Scientist: The target is a carrier domain-containing protein from Paenibacillus: MMDSKIFEIIKDVVNSYLLELDQVVVIESEVIYGNNKIEYALSSDEYMASISILQNLTYDFFVLDIESETAIVSKTEQFKEIDELFCDLKVDIASFANFKK

The starting nanobody, numbered sequentially like the target, is: QVQLQESGGGLVQTGGSLRLSCKASGRTSGVFKMAWSRQAPGKQREFVASIQLVSGRTYYSGSVKGRFTVSRDNAKETVYLQMNDLKPEDSAVYYCAAGTPRALRGSSEEGYYWGRGTQVTVSS

This is the structural model for those sequences.
């Protein structure tokens, strides 16, 4: 049975992780696409990130250096359990917030 | 689906100004940036300007920096391109594009929705 609450839970988790940051990270977009995925664009002064999480726990995380247009991070992983995904998500958001030039 | 409608193109003399508009409609919630590109006959489409809709950060190609200004009116879901000090080499079809997070991976086709374009012709 489809868990319609999974994306709302992810939304709350992301907000919680962003509130813990010392650095300003802007949510440029946050969209739940029905029962399919939740998708983010995040920005800092010098970097952009995208996050995509599908209902089957496929997690995509991408970071771009805005000025050089160079990919800093590009990863895609499918998790069996959402708690495993949340561990990666927390580390990845914190890492994004700490990228400096 | 995102629908984009450009307007404001036309014929103008060298040194003149034009203001292009792009109205976005449909499912715009995933769009985080709006961009302008242009294509002259026989040339590849090139980036002109973009604006991130929440932060308001703007970016310009070197060929238009200082002459063109991109801006937004999010209440109307409209983005503008003010083009000043126009030159014959600015003549092109100008396209509006709406970018989703997938557009960050650099694919010109993937992650963007494109308008039909509006012609700008700068006469000498």
């Amino acid at each position: 049975m489809m868990d319609s609450k999974i994306f709302e839970i992810i939304k709350d988790v992301v907000n919680s992780y962003l509130l813990e940051l010392d650095q300003v990270v802007v949510i440029e977009s946050e969209v739940i696409y029905g029962n399919n995925k939740i998708e983010y664009a995040l920005s800092s002064d010098e970097y952009m990130a995208s996050i995509s999480i599908l209902q089957n726990l496929t997690y995509d995380f991408f970071v771009l250096d805005i000025e050089s247009e160079t990919a800093i991070v590009s990863k895609t992983e499918q998790f069996k359990e959402i708690d495993e995904l949340f561990c990666d998500l927390k580390v990845d958001i914190a890492s994004f917030a700490n990228f400096k030039k | 689906q995102v629908q984009l409608q450009e307007s404001g193109g036309g014929l103008v003399q060298t040194g003149g100004s034009l203001r292009l508009s792009c109205k976005a409609s449909g499912r715009t919630s995933g769009v985080f940036k709006m961009a302008w590109s242009r294509q002259a006959p026989g040339k590849q489409r090139e980036f002109v300007a973009s604006i991130q809709l929440v932060s308001g950060r703007t970016y310009y190609s070197g060929s238009v920096k200082g002459r063109f200004t991109v801006s937004r009116d999010n209440a109307k879901e409209t983005v503008y391109l003010q083009m000043n000090d126009l030159k014959p080499e600015d003549s092109a079809v100008y396209y509006c594009a709406a970018g989703t997070p997938r557009a960050l991976r650099g694919s010109s086709e993937e992650g963007y929705y494109w308008g039909r374009g509006t012609q700008v012709t700068v006469s000498s």

Colleague: All structures and binding outcomes here are computed predictions, not measurements.

Scientist: Is F32S+Q52R a neutral change for binding?

Colleague: No, it's predicted to be very detrimental. F32 in CDR1 rests against target E28, A41 and M48, while Q52 in CDR2 hydrogen-bonds to E28. The mutant has no reliable pose. Losing the ring or crowding in an arginine could each be responsible.

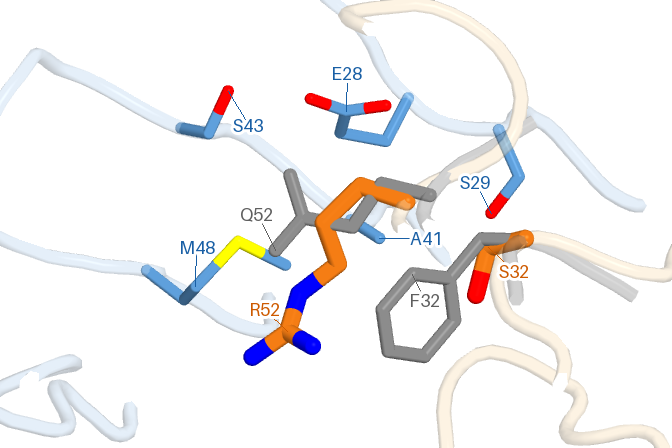
F32S+Q52R near target E28, A41 and M48, with old side chains gray, new ones orange and target residues blue. Only one of the repeated predictions is pictured each time, with dashes for its possible hydrogen bonds; the text goes by what most predictions agree on, which may be fewer bonds.

Scientist: Does R105K in CDR3 cost us anything?

Colleague: Yes, predicted binding drops. Lysine keeps the salt bridge to target D60 and the packing on F62, but loses the hydrogen bond to S74, perhaps because it lacks arginine's broad polar tip.

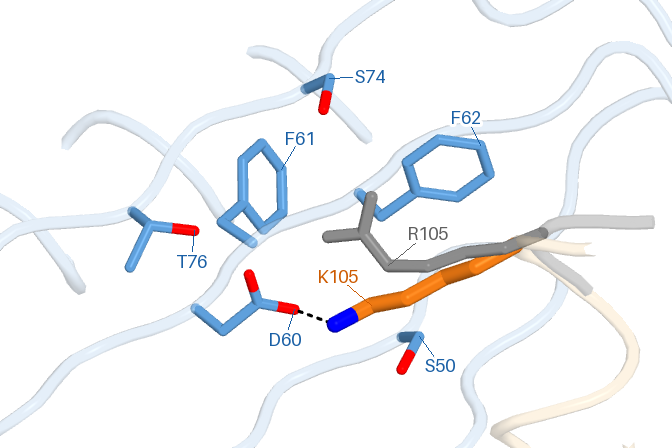
R105K near target D60, F62 and S74.

Scientist: After S55K+L104M, how well does the nanobody bind?

Colleague: Probably far less well. S55 in CDR2 holds target E28 through both backbone and side-chain hydrogen bonds, and L104 in CDR3 lies against target M48, S50 and F62. No convincing complex emerges, and this pair cannot tell us which edit matters.

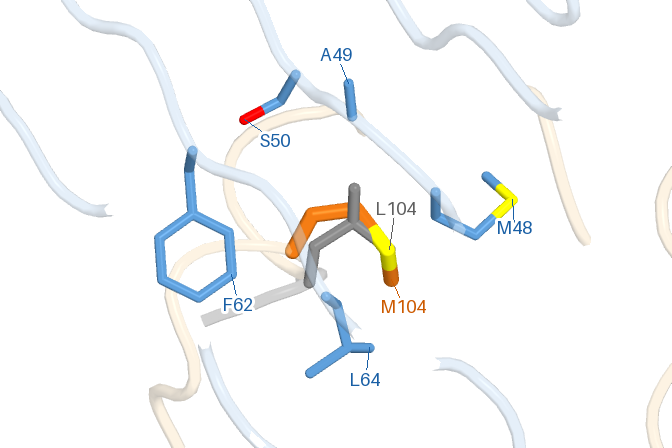
L104M near target M48, S50 and F62, with the mutant laid onto the earlier pose.

Scientist: If V54H were the only difference from the running best, would binding stay the same?

Colleague: No, it's expected to decrease. Histidine at this CDR2 position still touches target E28, but loses valine's backbone hydrogen bond to it and the packing on V26. The ring may be too bulky, and a new contact between binder R57 and target D45 doesn't compensate.

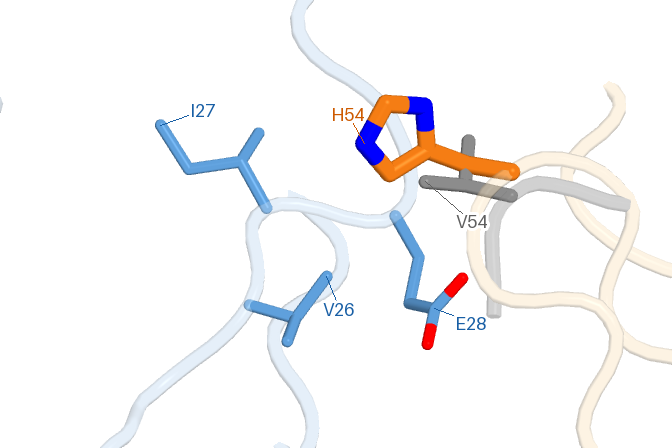
V54H near target V26 and E28.

Scientist: Would V54P+L104M hurt the binder's grip?

Colleague: Yes, the predicted grip is much weaker, with no dependable pose. Proline could distort CDR2 beside target E28, while methionine could loosen the fit against M48 and F62. Their effects aren't separated here.

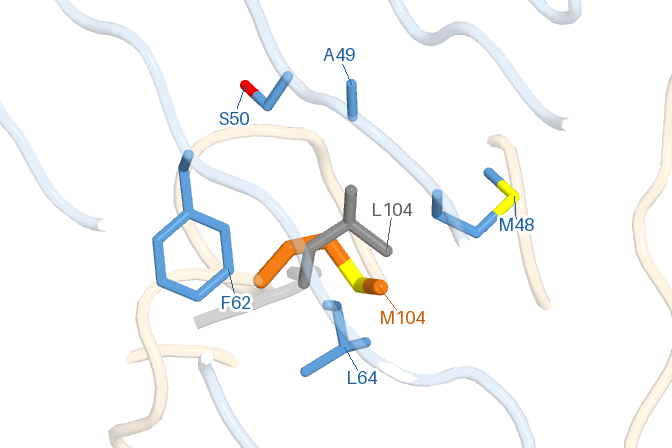
L104M near target M48, A49 and F62.

Scientist: Is S55G neutral?

Colleague: No, it's computed to be highly detrimental, leaving the placement uncertain. Glycine removes the hydroxyl that bonds to target E28 and makes the loop more flexible. Either could undermine that anchor.

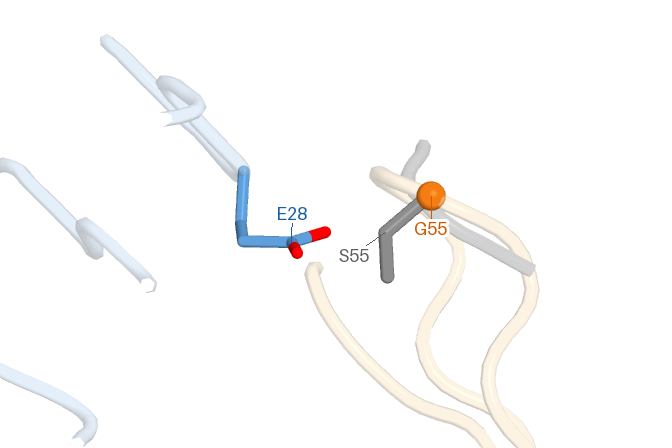
S55G beside target E28, with the mutant laid onto the earlier pose.

Scientist: Does Q52T+R105K cost any binding?

Colleague: No, it gains predicted binding and becomes the running best. Threonine keeps the hydrogen bond and packing with target E28, and K105 keeps the bridge to D60, though not the bond to S74. Elsewhere, binder K33 gains contact with target M48, binder S55 with target V26, and binder R57 bonds to the target's V24 backbone. Since R105K alone was unfavorable, I infer that Q52T drives the gain, perhaps by letting CDR2 settle closer.

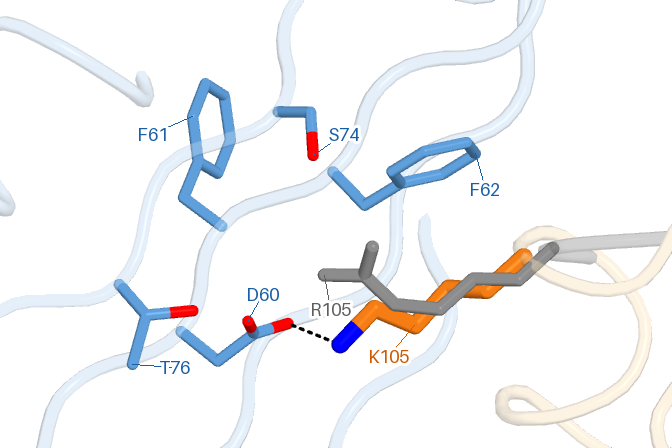
R105K near target D60, F62 and S74.

Scientist: With both edits carried forward, how well does it bind after T52H?

Colleague: Probably much less well, and no trustworthy pose remains. Threonine offers target E28 a compact hydrogen-bond donor, and a rigid ring may not fit the same space.

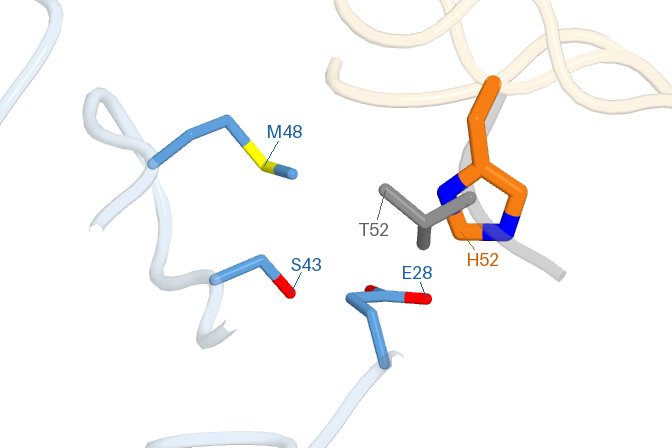
T52H near target E28, S43 and M48.

Scientist: With R57Y as the only difference, would binding stay the same?

Colleague: No, it's predicted to fall sharply. R57 in CDR2 hydrogen-bonds to the backbone of target V24 and S43 and to the S43 side chain, and forms a salt bridge with D45. Tyrosine lies along S43 to D45 and bonds to D45, but apparently cannot replace that charged network. Binder T52 also loses its bond to target E28.

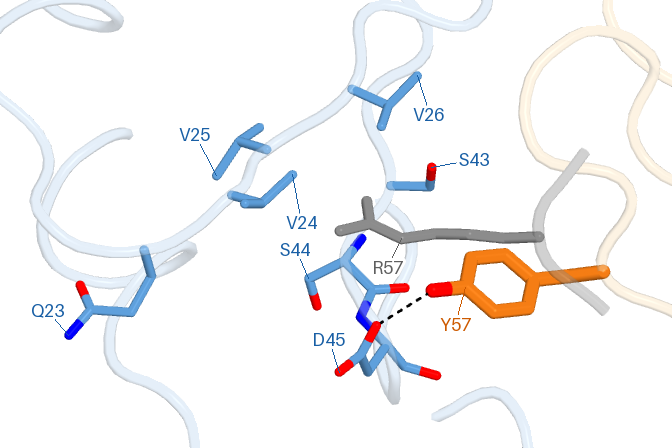
R57Y near target V24, S43, S44 and D45.

Scientist: Would L104F hurt the grip?

Colleague: Yes, modelled binding weakens. Phenylalanine keeps leucine's contacts with target M48, A49, S50 and F62 and adds L64. However, binder P101 loses target Y40 and A41, and binder K65 loses its salt bridge to target E67, although other contacts form there. The larger ring may shift the whole binder.

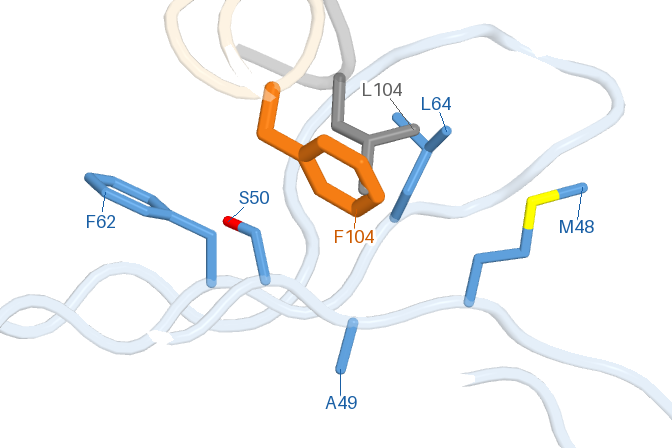
L104F near target M48, F62 and L64.

Scientist: Is R57K a neutral change?

Colleague: No, it's predicted to be strongly detrimental. Lysine keeps the charge but only grazes target S43, S44 and D45. That suggests the site needs arginine's forked tip, which can donate hydrogen bonds in several directions.

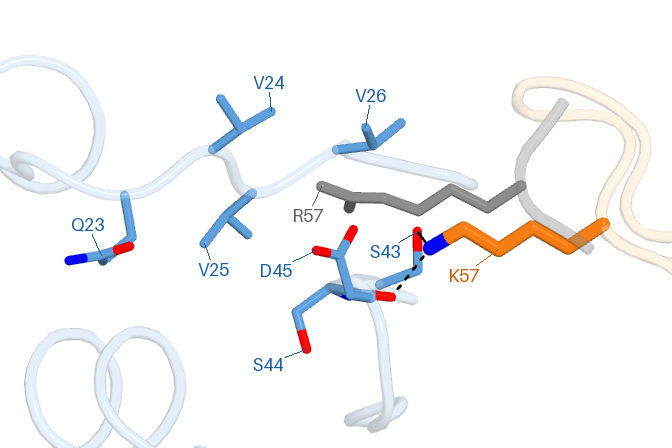
R57K near target V24, S43, S44 and D45.

Scientist: Does F32D cost us anything?

Colleague: Yes, a great deal of predicted binding, with no credible pose left. Aspartate removes the ring covering target A41 and M48 and would put a negative charge near E28. Lost packing and repulsion probably both contribute.

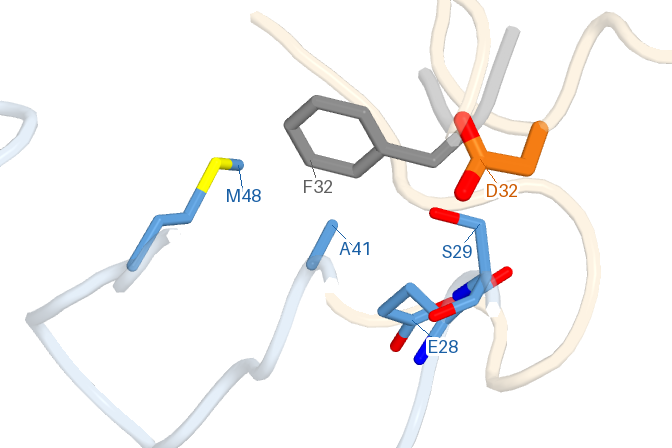
F32D near target E28, A41 and M48, with the mutant laid onto the earlier pose.

Scientist: After Y59S, how well does it bind?

Colleague: Probably far less well. Y59 in CDR2 bonds to the target's S44 backbone and presses against E46, M48 and I66, whereas serine makes no lasting contact. Binder R57 also loses its bonds to the target's V24 and S43 backbone, and binder K33 leaves target M48, so the tyrosine seems to brace its neighbors.

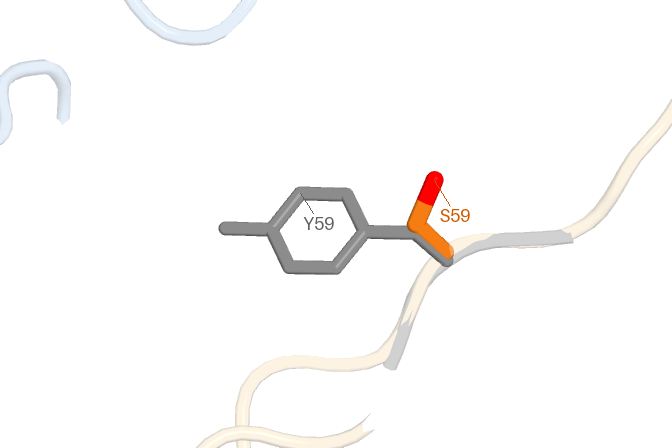
Y59S with the old binder laid onto the new pose, where no target residue is close enough to be drawn.

Scientist: Would binding stay the same with R57G alone?

Colleague: No, it's expected to drop steeply, and the pose becomes uncertain. Glycine has no side chain to reach target V24, S43 or D45, which fits arginine being an anchor.

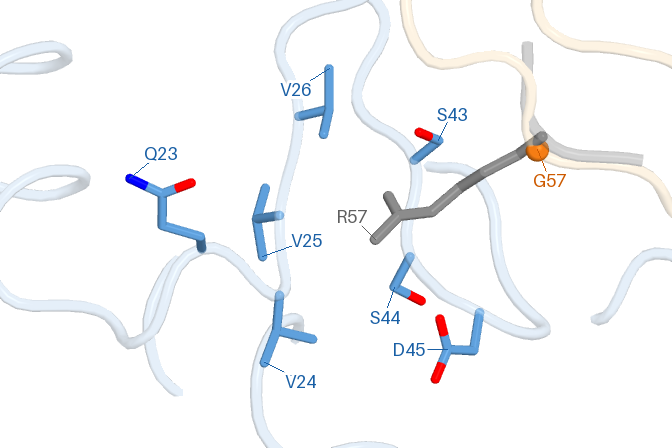
R57G near target V24, S43 and D45, with the mutant laid onto the earlier pose.

Scientist: Would L104M by itself hurt the grip?

Colleague: Yes, it weakens predicted binding. Methionine retains leucine's partners and adds target A41, but binder K65 loses its bridge to target E67. Leucine's compact, branched shape may seat the binder better, though the local contacts don't explain the loss.

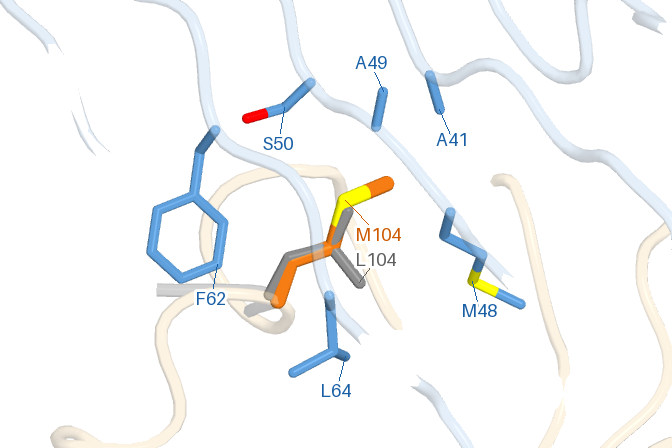
L104M near target A41, M48 and F62.

Scientist: Is S50A in the binder's CDR2 neutral?

Colleague: No, it's predicted to be beneficial, and this mutant becomes the running best. Serine only brushes target M48 and I66, and alanine makes no persistent contact. Binder Y60 gains a backbone hydrogen bond with target E67. Removing a hydroxyl near nonpolar residues may help, but that is only an inference.

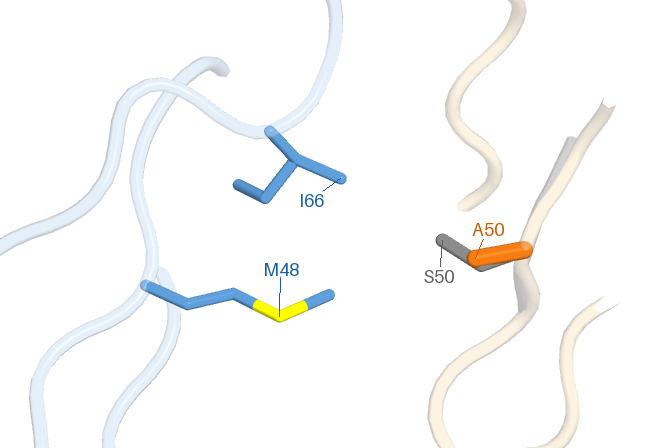
Binder S50A near target M48 and I66.

Scientist: Does adding V54A cost us anything?

Colleague: No, predicted binding improves, so it's kept. Alanine still touches target E28 but gives up the backbone bond and the V26 packing, and binder S55 also leaves V26. Binder Y59 gains contact with target D45, and binder G62 replaces Y60 in bonding to target E67. Histidine lost the same contacts at position 54 and fared worse, so small size may be what lets the binder settle.

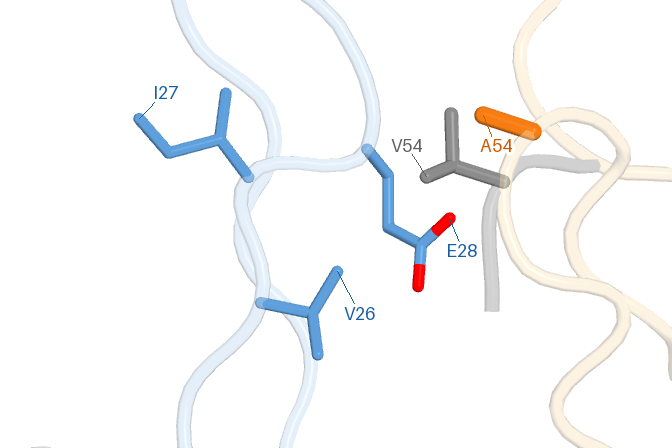
V54A near target V26 and E28.

Scientist: Which design is best overall?

Colleague: The one carrying S50A+Q52T+V54A+R105K, which has a confidently modelled interface and is predicted to bind far better than the start: QVQLQESGGGLVQTGGSLRLSCKASGRTSGVFKMAWSRQAPGKQREFVAAITLASGRTYYSGSVKGRFTVSRDNAKETVYLQMNDLKPEDSAVYYCAAGTPRALKGSSEEGYYWGRGTQVTVSS

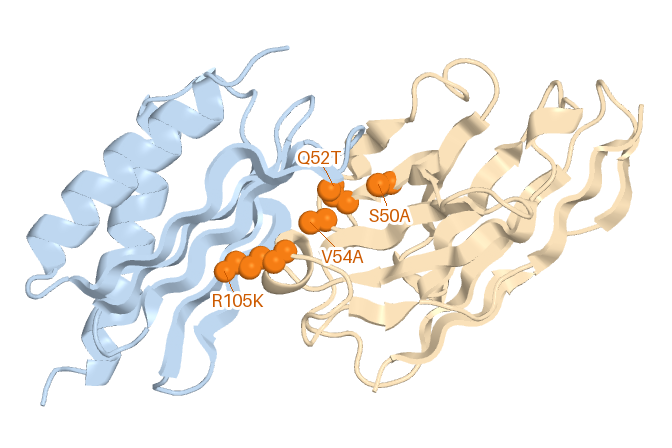
The final complex, with the target pale blue, the binder pale orange and side chains that differ from the start as orange spheres.

Scientist: What does this target want from a binder?

Colleague: The predictions favor small hydrogen-bond donors at binder positions 52 and 55 for target E28, with alanine at 50 and 54. They favor arginine at 57 for the target's V24 backbone and S43 to D45, and aromatic rings at 32 and 59 around target M48. Leucine at 104 suits the target's M48 and F62 patch, while a positive charge at 105 pairs with target D60, although lysine alone was no improvement. Binder P101 and framework residues R45, F47, G62 and K65 complete the modelled interface, but were never varied.

The predictions argue against histidine at 52 or 54, glycine at 55, acid at 32, serine at 59, and phenylalanine or methionine at 104. They also disfavor replacing R57, even with lysine: keeping the charge or adding a contact doesn't guarantee a better fit.